The target was the UPF0102 protein DES45_104417 from Hyphomicrobiales, with the sequence: MRNALERRRATFLRGLGAERVALLFLLMKGYRPLARRYAAAGGEIDLIVMRGDTIAFVEVKARGLMDDALAAITPAKRRRFSRAARAWLSRHPWAATKTWRADAVFVAPRRWPRHLPAAFELEMS

The starting design was a 66-residue minibinder: MEEGKKKTKKEKEIFEFFAKKLMKILELEAKLSPKDEEIIDEYYKKFQKDMKKKYKENGLEYLIYQ

Computed backbone of the complex, before any changes:
Amino acid sequence: MRNALERRRATFLRGLGAERVALLFLLMKGYRPLARRYAAAGGEIDLIVMRGDTIAFVEVKARGLMDDALAAITPAKRRRFSRAARAWLSRHPWAATKTWRADAVFVAPRRWPRHLPAAFELEMS
Amino acid sequence: MEEGKKKTKKEKEIFEFFAKKLMKILELEAKLSPKDEEIIDEYYKKFQKDMKKKYKENGLEYLIYQ
């Protein structure tokens, strides 16, 4: 029978949503957090992170096959996502000199997260 | 592309161990002012060194490169 301490330790990670698992995985890869759940201009970005010269605007997908999850990032979603990214960049002038990228992170129970850099193009104009 | 590889029990334990350490760094970062950024950077640097060593020892380094 598991004791209360073991249950509490297991509950720590069960209490994490896919977004937090994705963030922690990106931090393990050397990214640093800039924003979480950023909403602006009618769009939303799950995570904004930076590593070196790259700023990644990240969409987190919590279920389904990767191909299906990528198809679910529709043109309309990409436009809303891009509006939010442009809004964030306008508020952070220092980021103008960085490389901007739209990434996806796929999270499923008991599996390693899958990070797809440049999962789609940002619409910057 | 395919979903991420299923974690073994040991891989889950290694991930959880370092996830907990990162949560503590994130909590500290939320409490500190921007002028304390060098302190936070040193916590992240030590974390990266320790985590990469452990992942390499277990053949998992490929998961955190790229």
């Amino acid at each position: 029978m598991r004791n209360a301490l073991e249950r509490r330790r297991a509950t720590f990670l069960r209490g994490l949503g896919a977004e937090r698992v994705a963030l922690l995985f990106l931090l393990m890869k050397g990214y640093r957090p800039l924003a979480r759940r950023y909403a602006a201009a009618g769009g939303e970005i799950d995570l904004i992170v930076m590593r070196g010269d790259t700023i990644a605007f990240v969409e987190v997908k919590a279920r389904g096959l990767m191909d299906d999850a990528l198809a679910a990032i529709t043109p309309a979603k990409r436009r809303r996502f891009s509006r939010a990214a442009r809004a964030w960049l306008s508020r952070h002038p220092w980021a103008a000199t960085k490389t901007w990228r739209a990434d996806a992170v796929f999270v499923a129970p008991r599996r390693w997260p899958r990070h797809l850099p440049a999962a789609f193009e940002l619409e910057m104009s | 592309m395919e979903e991420g590889k299923k974690k073994t029990k040991k891989e889950k334990e290694i991930f959880e161990f370092f996830a907990k350490k990162l949560m503590k760094i994130l909590e500290l970062e939320a409490k500190l002012s921007p002028k304390d950024e060098e302190i936070i950077d040193e916590y992240y640097k030590k974390f990266q060194k320790d985590m990469k060593k452990k992942y390499k020892e277990n053949g998992l380094e490929y998961l955190i490169y790229q």

The site on the target comprised a largely hydrophobic helix running from Arg20 to Lys29, neighbouring strands bearing Arg32, Arg36 and Arg51, and a loop containing Arg110, Arg111 and Trp112. All structures and binding effects here were computed, and would need confirming by experiment. Changes refer to the binder, and the starting design served as the initial running best.

The first variant, E16V+M51Q, altered Glu16 in the first helix, which lay against target Leu13, and Met51 in the second, which lay against target Met28. Predicted binding was much weaker, and no reliable binding mode emerged. A polar glutamine may be a poor partner for methionine, although the valine could also have been responsible.

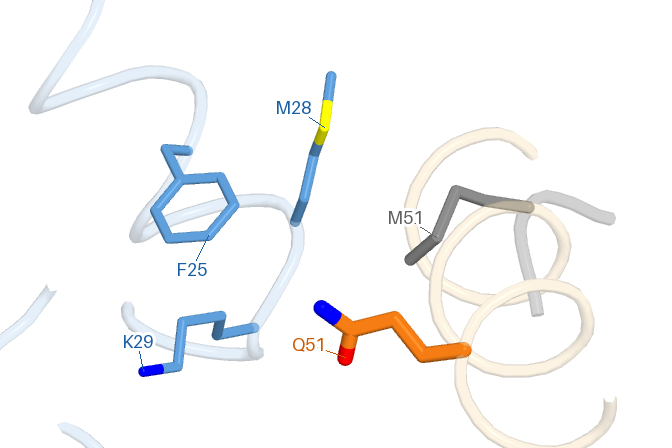
M51Q overlaid on the earlier pose near target Phe25, Met28 and Lys29, with the old side chain gray, the new one orange and target residues blue. Each close-up shows one of several predicted models, with close polar atoms joined by dashes; only those that persist from model to model count as bonds in the text.

F18Y+L22I changed Phe18, which grazed target Met28, and Leu22, which rested on target Leu24, Leu27 and Met28. The pair was predicted to be severely damaging, and the binder could not be placed with confidence. Isoleucine branches close to the backbone and tyrosine adds a hydroxyl, either of which might fit this nonpolar patch badly.

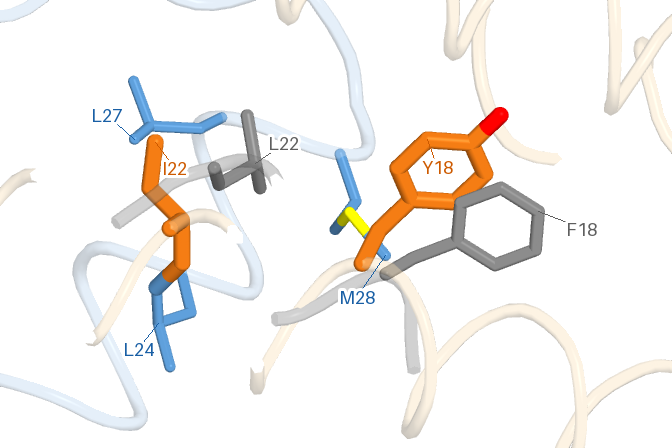
L22I and F18Y beside target Leu24, Leu27 and Met28.

In K5A+E16D, the residues replaced were Lys5, whose backbone hydrogen-bonded to that of target Trp112, and Glu16, the neighbour of target Leu13. Predicted affinity was far lower. Asp16 scarcely reached Leu13, Ala5 lost contact, and the hydrogen bonds of binder Lys7 and Glu11 disappeared. Since alanine can make the same backbone bonds as lysine, the binder's N-terminal loop had probably moved.

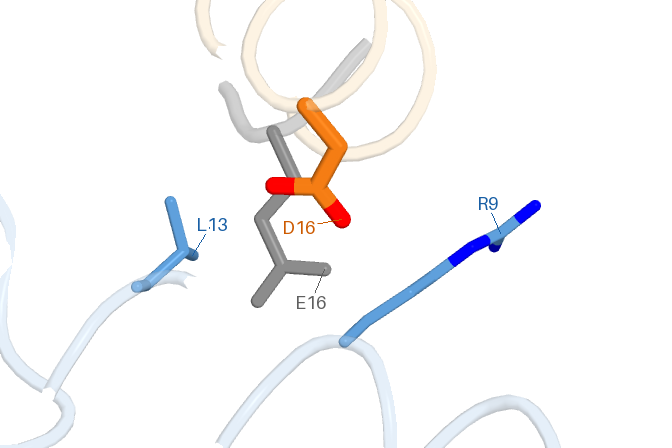
E16D with target Arg9 and Leu13.

M51N+Y55W involved two residues of the second helix, Met51 on target Met28 and Tyr55 on target Trp112. It was predicted to diminish binding greatly and gave no dependable pose. The short, polar asparagine may have stripped hydrophobic cover from Met28, or the larger tryptophan may have crowded the interface.

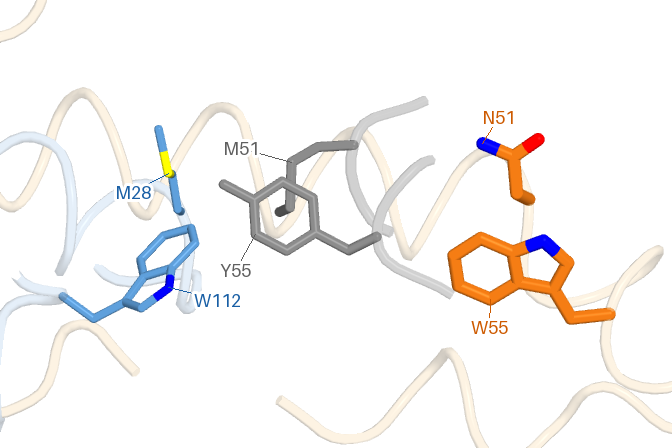
Y55W and M51N superimposed on the earlier pose, with target Met28 and Trp112.

E3N+E16H+L63M replaced Glu3, which formed a salt bridge with target Arg111, along with Glu16 on target Leu13 and Leu63 on target Trp112. Predicted binding fell sharply. Met63 still met Trp112, but His16 had no stable partner and Asn3 only brushed target Arg114. Removing negative charge beside an arginine-rich loop was one plausible cost.

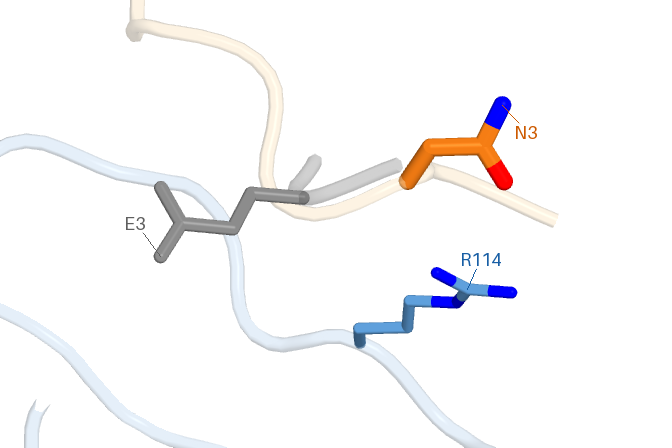
E3N near target Arg114, with the old binder laid onto the new pose.

E11I+Q66E exchanged Glu11, which both touched and hydrogen-bonded to target Trp112, and Gln66, whose backbone bonded to target Arg51. Predicted affinity was lower. Glu66 gained a salt bridge with Arg51 and a hydrogen bond to target Tyr31, while Ile11 kept only the packing. The binder shifted and lost backbone bonds to the target loop, which apparently outweighed those gains.

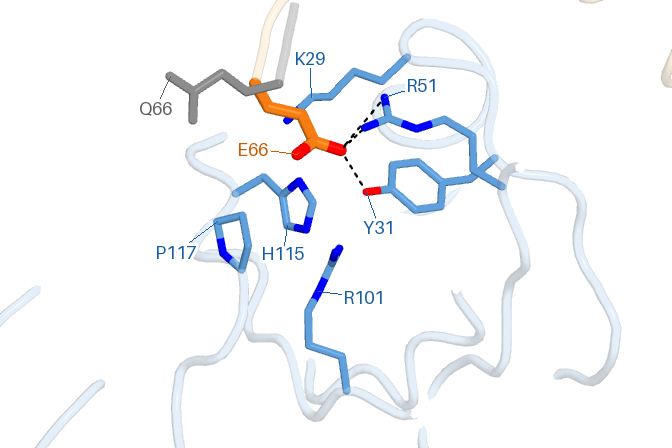
Q66E among target Lys29, Tyr31, Arg51, Arg101, His115 and Pro117.

In E2Q+K6R+Y44L, the original Glu2 was at the fringe of target Met66 and Arg114, Lys6 sat near the like charge of target Arg110, and Tyr44 leaned on target Arg32. The combination was predicted to be damaging. Gln2 made a backbone bond to Arg114 and Leu44 met target Pro33, but Arg6 now lay near both Arg110 and Arg111, possibly increasing repulsion.

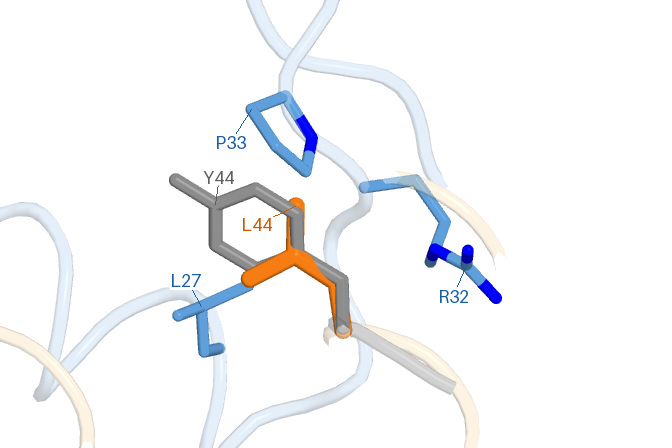
Y44L with target Leu27, Arg32 and Pro33, the old binder overlaid on the new pose.

A19L+L63Q+Q66N altered Ala19, in marginal contact with target Leu13, Leu24 and Met28, together with Leu63 on target Trp112 and Gln66 at target Arg51. Much weaker binding was predicted. With no trustworthy structure of the complex, the loss could not be traced to a particular change.

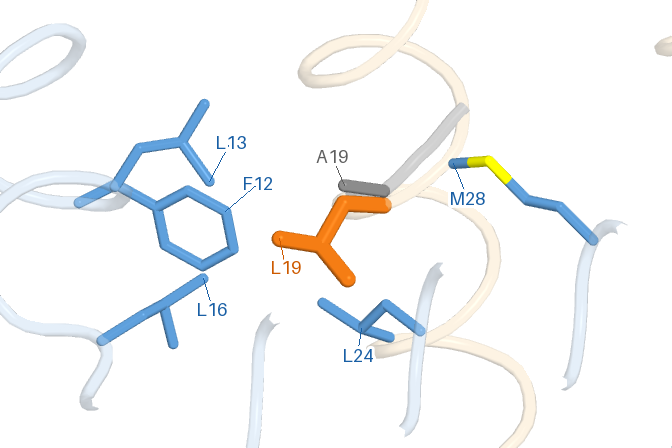
A19L placed on the earlier pose, among target Phe12, Leu13, Leu16, Leu24 and Met28.

F18L+K20D changed Phe18, at the edge of target Met28, and Lys20, which lay along target Phe12. Predicted binding was weaker. Leu18 made fuller contact with Met28, whereas Asp20 only skimmed target Arg9. Aspartate lacks the long aliphatic stem that lets lysine lie on an aromatic ring, which may explain the decline.

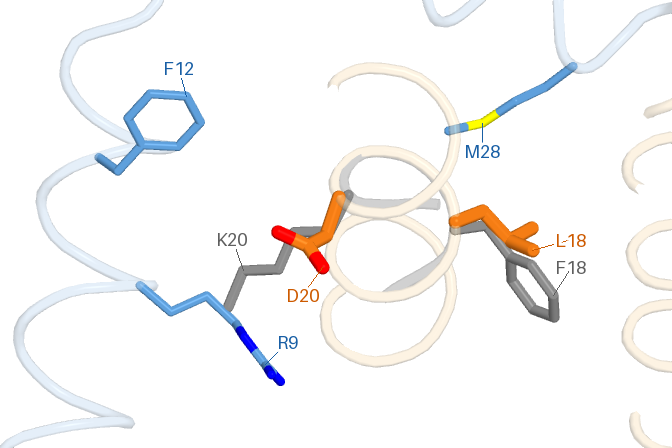
K20D and F18L near target Arg9, Phe12 and Met28.

F15L+Q48H replaced Phe15, in contact with target Met28 and Trp112, and Gln48, hydrogen-bonded to the backbone of target Leu27. Predicted affinity dropped steeply. Leu15 kept both partners and His48 added a bond to target Tyr31, yet the binder moved and lost backbone bonds to the target loop. The smaller leucine may have held Trp112 less well, or the histidine may have drawn the binder aside.

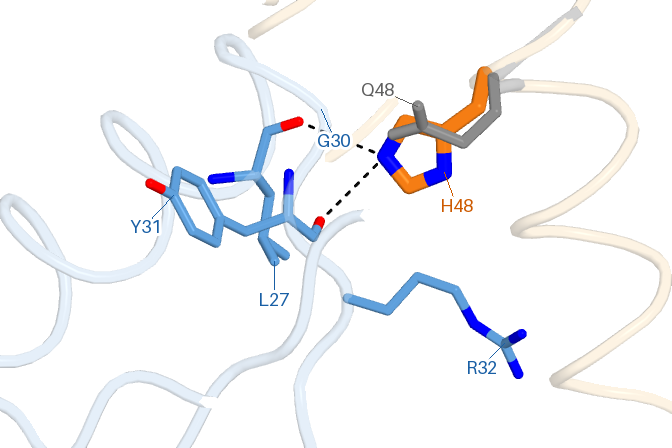
Q48H with target Leu27, Gly30, Tyr31 and Arg32, the old binder set onto the new pose.

M1N+D41W+Q48H combined the same change at Gln48 with replacement of Met1, which contacted target Met66 and Asp67, and Asp41, which paired with target Arg32. It was predicted to be highly damaging, and the binder's position became uncertain. Tryptophan cannot form the aspartate's salt bridge, though the recurrence of His48 also cast suspicion on that change.

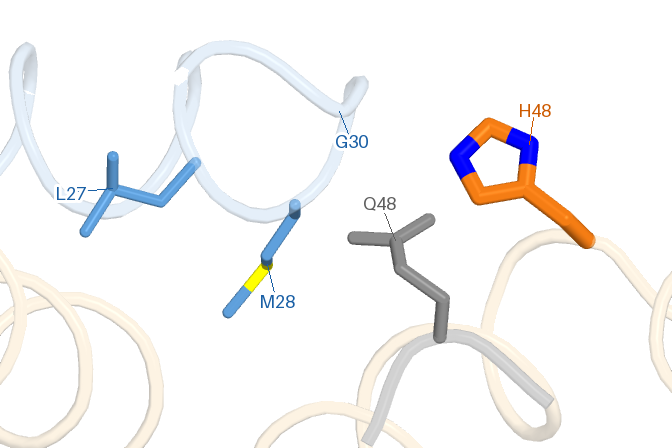
Q48H overlaid on the earlier pose beside target Leu27, Met28 and Gly30.

K6Y+L22I removed the charge of Lys6 near target Arg110 and again altered Leu22 on target Leu24, Leu27 and Met28. Binding was predicted to be far weaker. Tyr6 found no partner, Ile22 left Met28 while reaching target Arg20 and Leu23, and backbone bonds to the target loop were lost. Both Ile22 variants had fared badly, suggesting that shape mattered here as well as hydrophobicity.

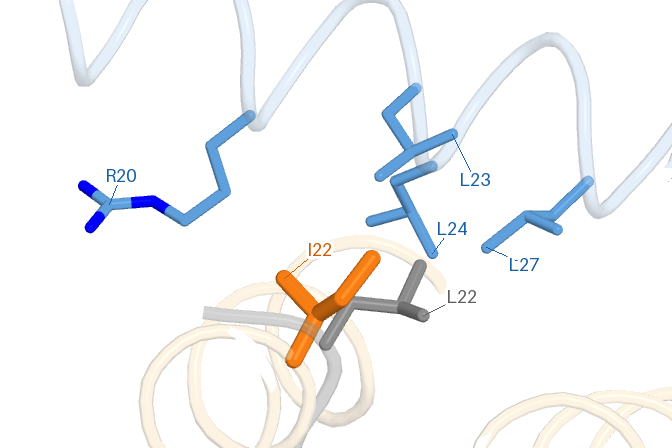
L22I against target Arg20, Leu23, Leu24 and Leu27, with the old binder superimposed on the new pose.

Y44V+M51Y+L63F changed the residues resting on target Arg32, Met28 and Trp112, respectively. Predicted affinity was much lower, with no credible pose. Glutamine, asparagine and now tyrosine at position 51 had all accompanied this result, consistent with a need for methionine's flexible, nonpolar chain, although none was tried alone.

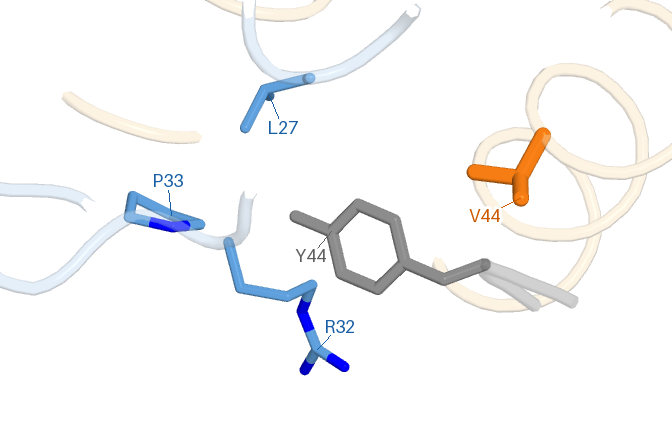
Y44V laid onto the earlier pose near target Leu27, Arg32 and Pro33.

K6D+K7S+E29Q replaced Lys6 near target Arg110, Lys7, which bonded to the target backbone at Arg110 and Arg111 and lay across Arg111 and Trp112, and Glu29, the salt-bridge partner of target Arg32. These changes were predicted to diminish binding. None of the new residues held a lasting contact, even the potentially complementary Asp6. Serine was probably too short to reproduce the lysine's packing.

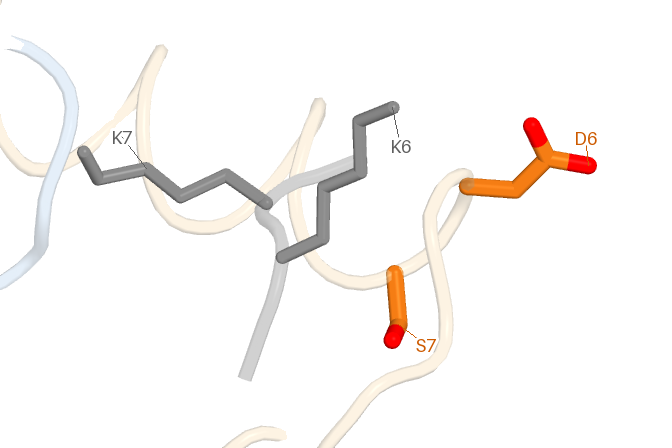
K7S and K6D, with the old binder overlaid on the new pose and no target residue close enough to draw.

K7M+K52I changed the same Lys7 on target Arg110, Arg111 and Trp112, and Lys52, which had no regular partner. It was predicted to boost binding and became the running best. Met7 gave up the hydrogen bond to Arg111 but kept the packing and the backbone bond to Arg110, while Ile52 stayed clear of the target. Methionine plausibly supplied lysine's reach without its repulsion from the arginines, though an indirect contribution from Ile52 remained possible.

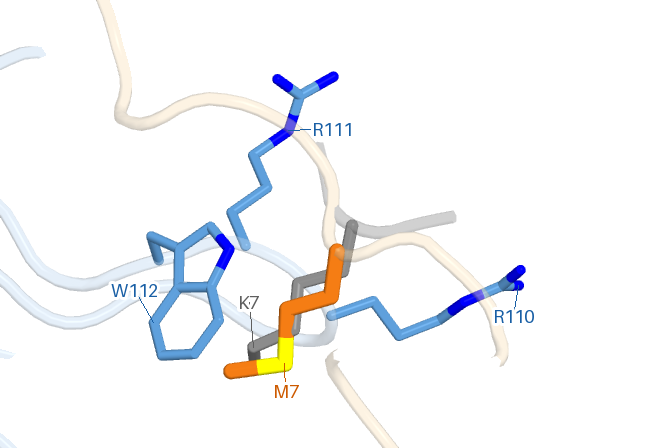
K7M with target Arg110, Arg111 and Trp112.

On this new background, E3L+A19K replaced Glu3, salt-bridged to target Arg111, and Ala19, now against target Phe12. Predicted binding was weaker. Leu3 lost contact, Lys19 met target Met28, and the binder shifted, breaking backbone bonds to the target loop. Either losing the acidic anchor or bringing a charge to the hydrophobic helix could have been responsible.

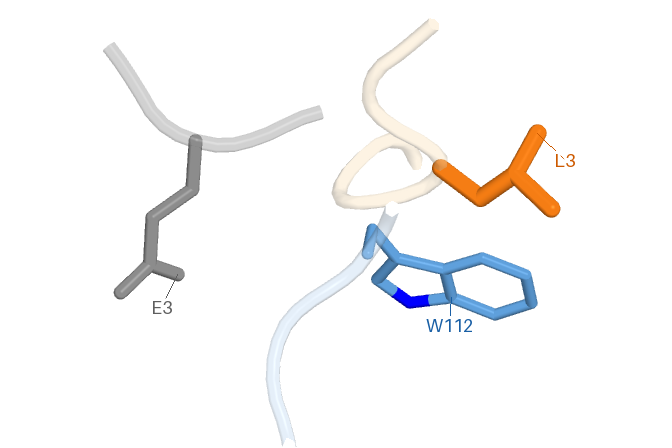
E3L near target Trp112, with the old binder placed on the new pose.

M23A+F47K altered Met23, which spanned target Phe12, Leu16 and Arg20, and Phe47, which covered target Leu24 and Leu27. A large fall in affinity was predicted. Ala23 retained only Arg20 and Lys47 made no stable contact, so the likely cause was lost hydrophobic packing from both helices.

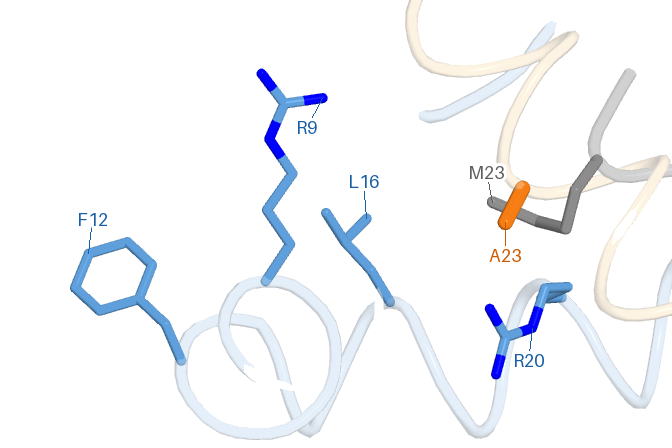
M23A beside target Arg9, Phe12, Leu16 and Arg20.

F15K+L26W replaced Phe15, by now set among target Leu13, Val21, Leu24 and Trp112, and Leu26, which touched target Arg20 and Arg36. The pair was predicted to be very damaging and left the binding mode unresolved. Burying a lysine among nonpolar residues would be costly, and the tryptophan may also have been too bulky.

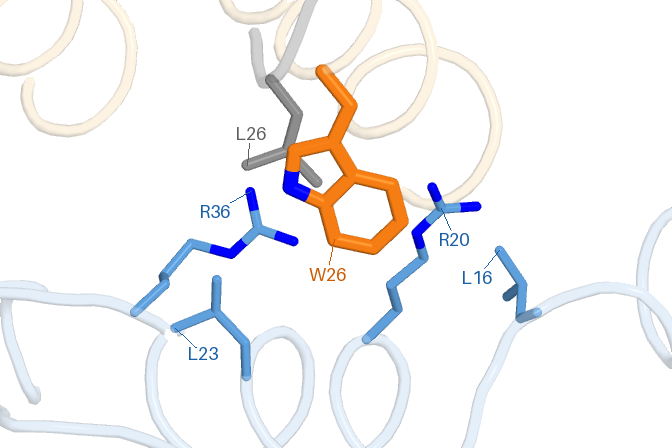
L26W with target Leu16, Arg20, Leu23 and Arg36.

A19L+Y55L+L63N changed Ala19 on target Phe12, Tyr55 on target Met28 and Trp112, and Leu63 on Trp112. Predicted affinity was higher, and this variant became the running best. Leu19 settled against target Arg20, Val21 and Leu24, Leu55 kept Met28, and Asn63 left the interface. Binder Met1 now reached Trp112, and Gly4 gained a backbone bond to target Pro113. Leu19 may have filled space along the target helix, but its earlier appearance in a much poorer variant suggested that any benefit depended on the accompanying changes.

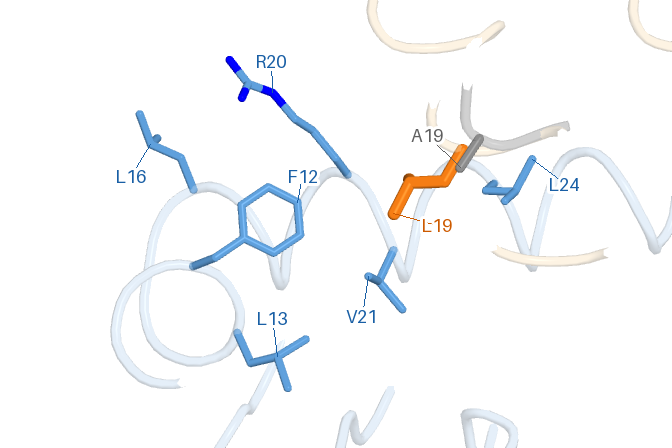
A19L among target Phe12, Leu13, Leu16, Arg20, Val21 and Leu24.

The best design overall therefore carried K7M+A19L+K52I+Y55L+L63N. Its interface was modelled with confidence, and its predicted binding was far stronger than that of the starting design. Its sequence was: MEEGKKMTKKEKEIFEFFLKKLMKILELEAKLSPKDEEIIDEYYKKFQKDMIKKLKENGLEYNIYQ

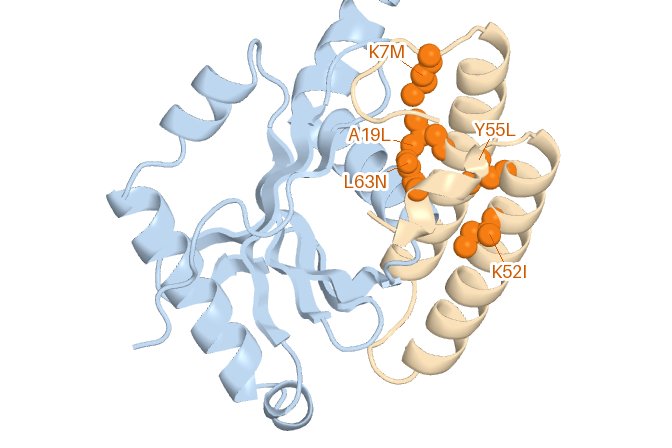
The whole final complex, with the target pale blue, the binder pale orange and side chains that differ from the start as orange spheres.

Taken together, the predictions favored nonpolar cover for target Val21, Leu24, Leu27 and Met28, supplied by binder Phe15, Phe18, Leu19, Leu22, Phe47, Met51 and Leu55, with Met23 and Leu26 alongside target Arg20. They also favored backbone bonding from binder positions 4, 5 and 7 to the target loop, with a long uncharged side chain at 7, and Met1, Glu11 and Phe15 around target Trp112. At the margins, binder Glu3 and Glu29 paired with target Lys29 and Arg36, and Gln48 bonded to the target backbone. Although no change was tested alone, the predictions argued against polar or charged residues in the hydrophobic patch, isoleucine at 22, histidine at 48, shortened side chains at 7 or 23, and new contacts gained at the expense of the loop's backbone bonds.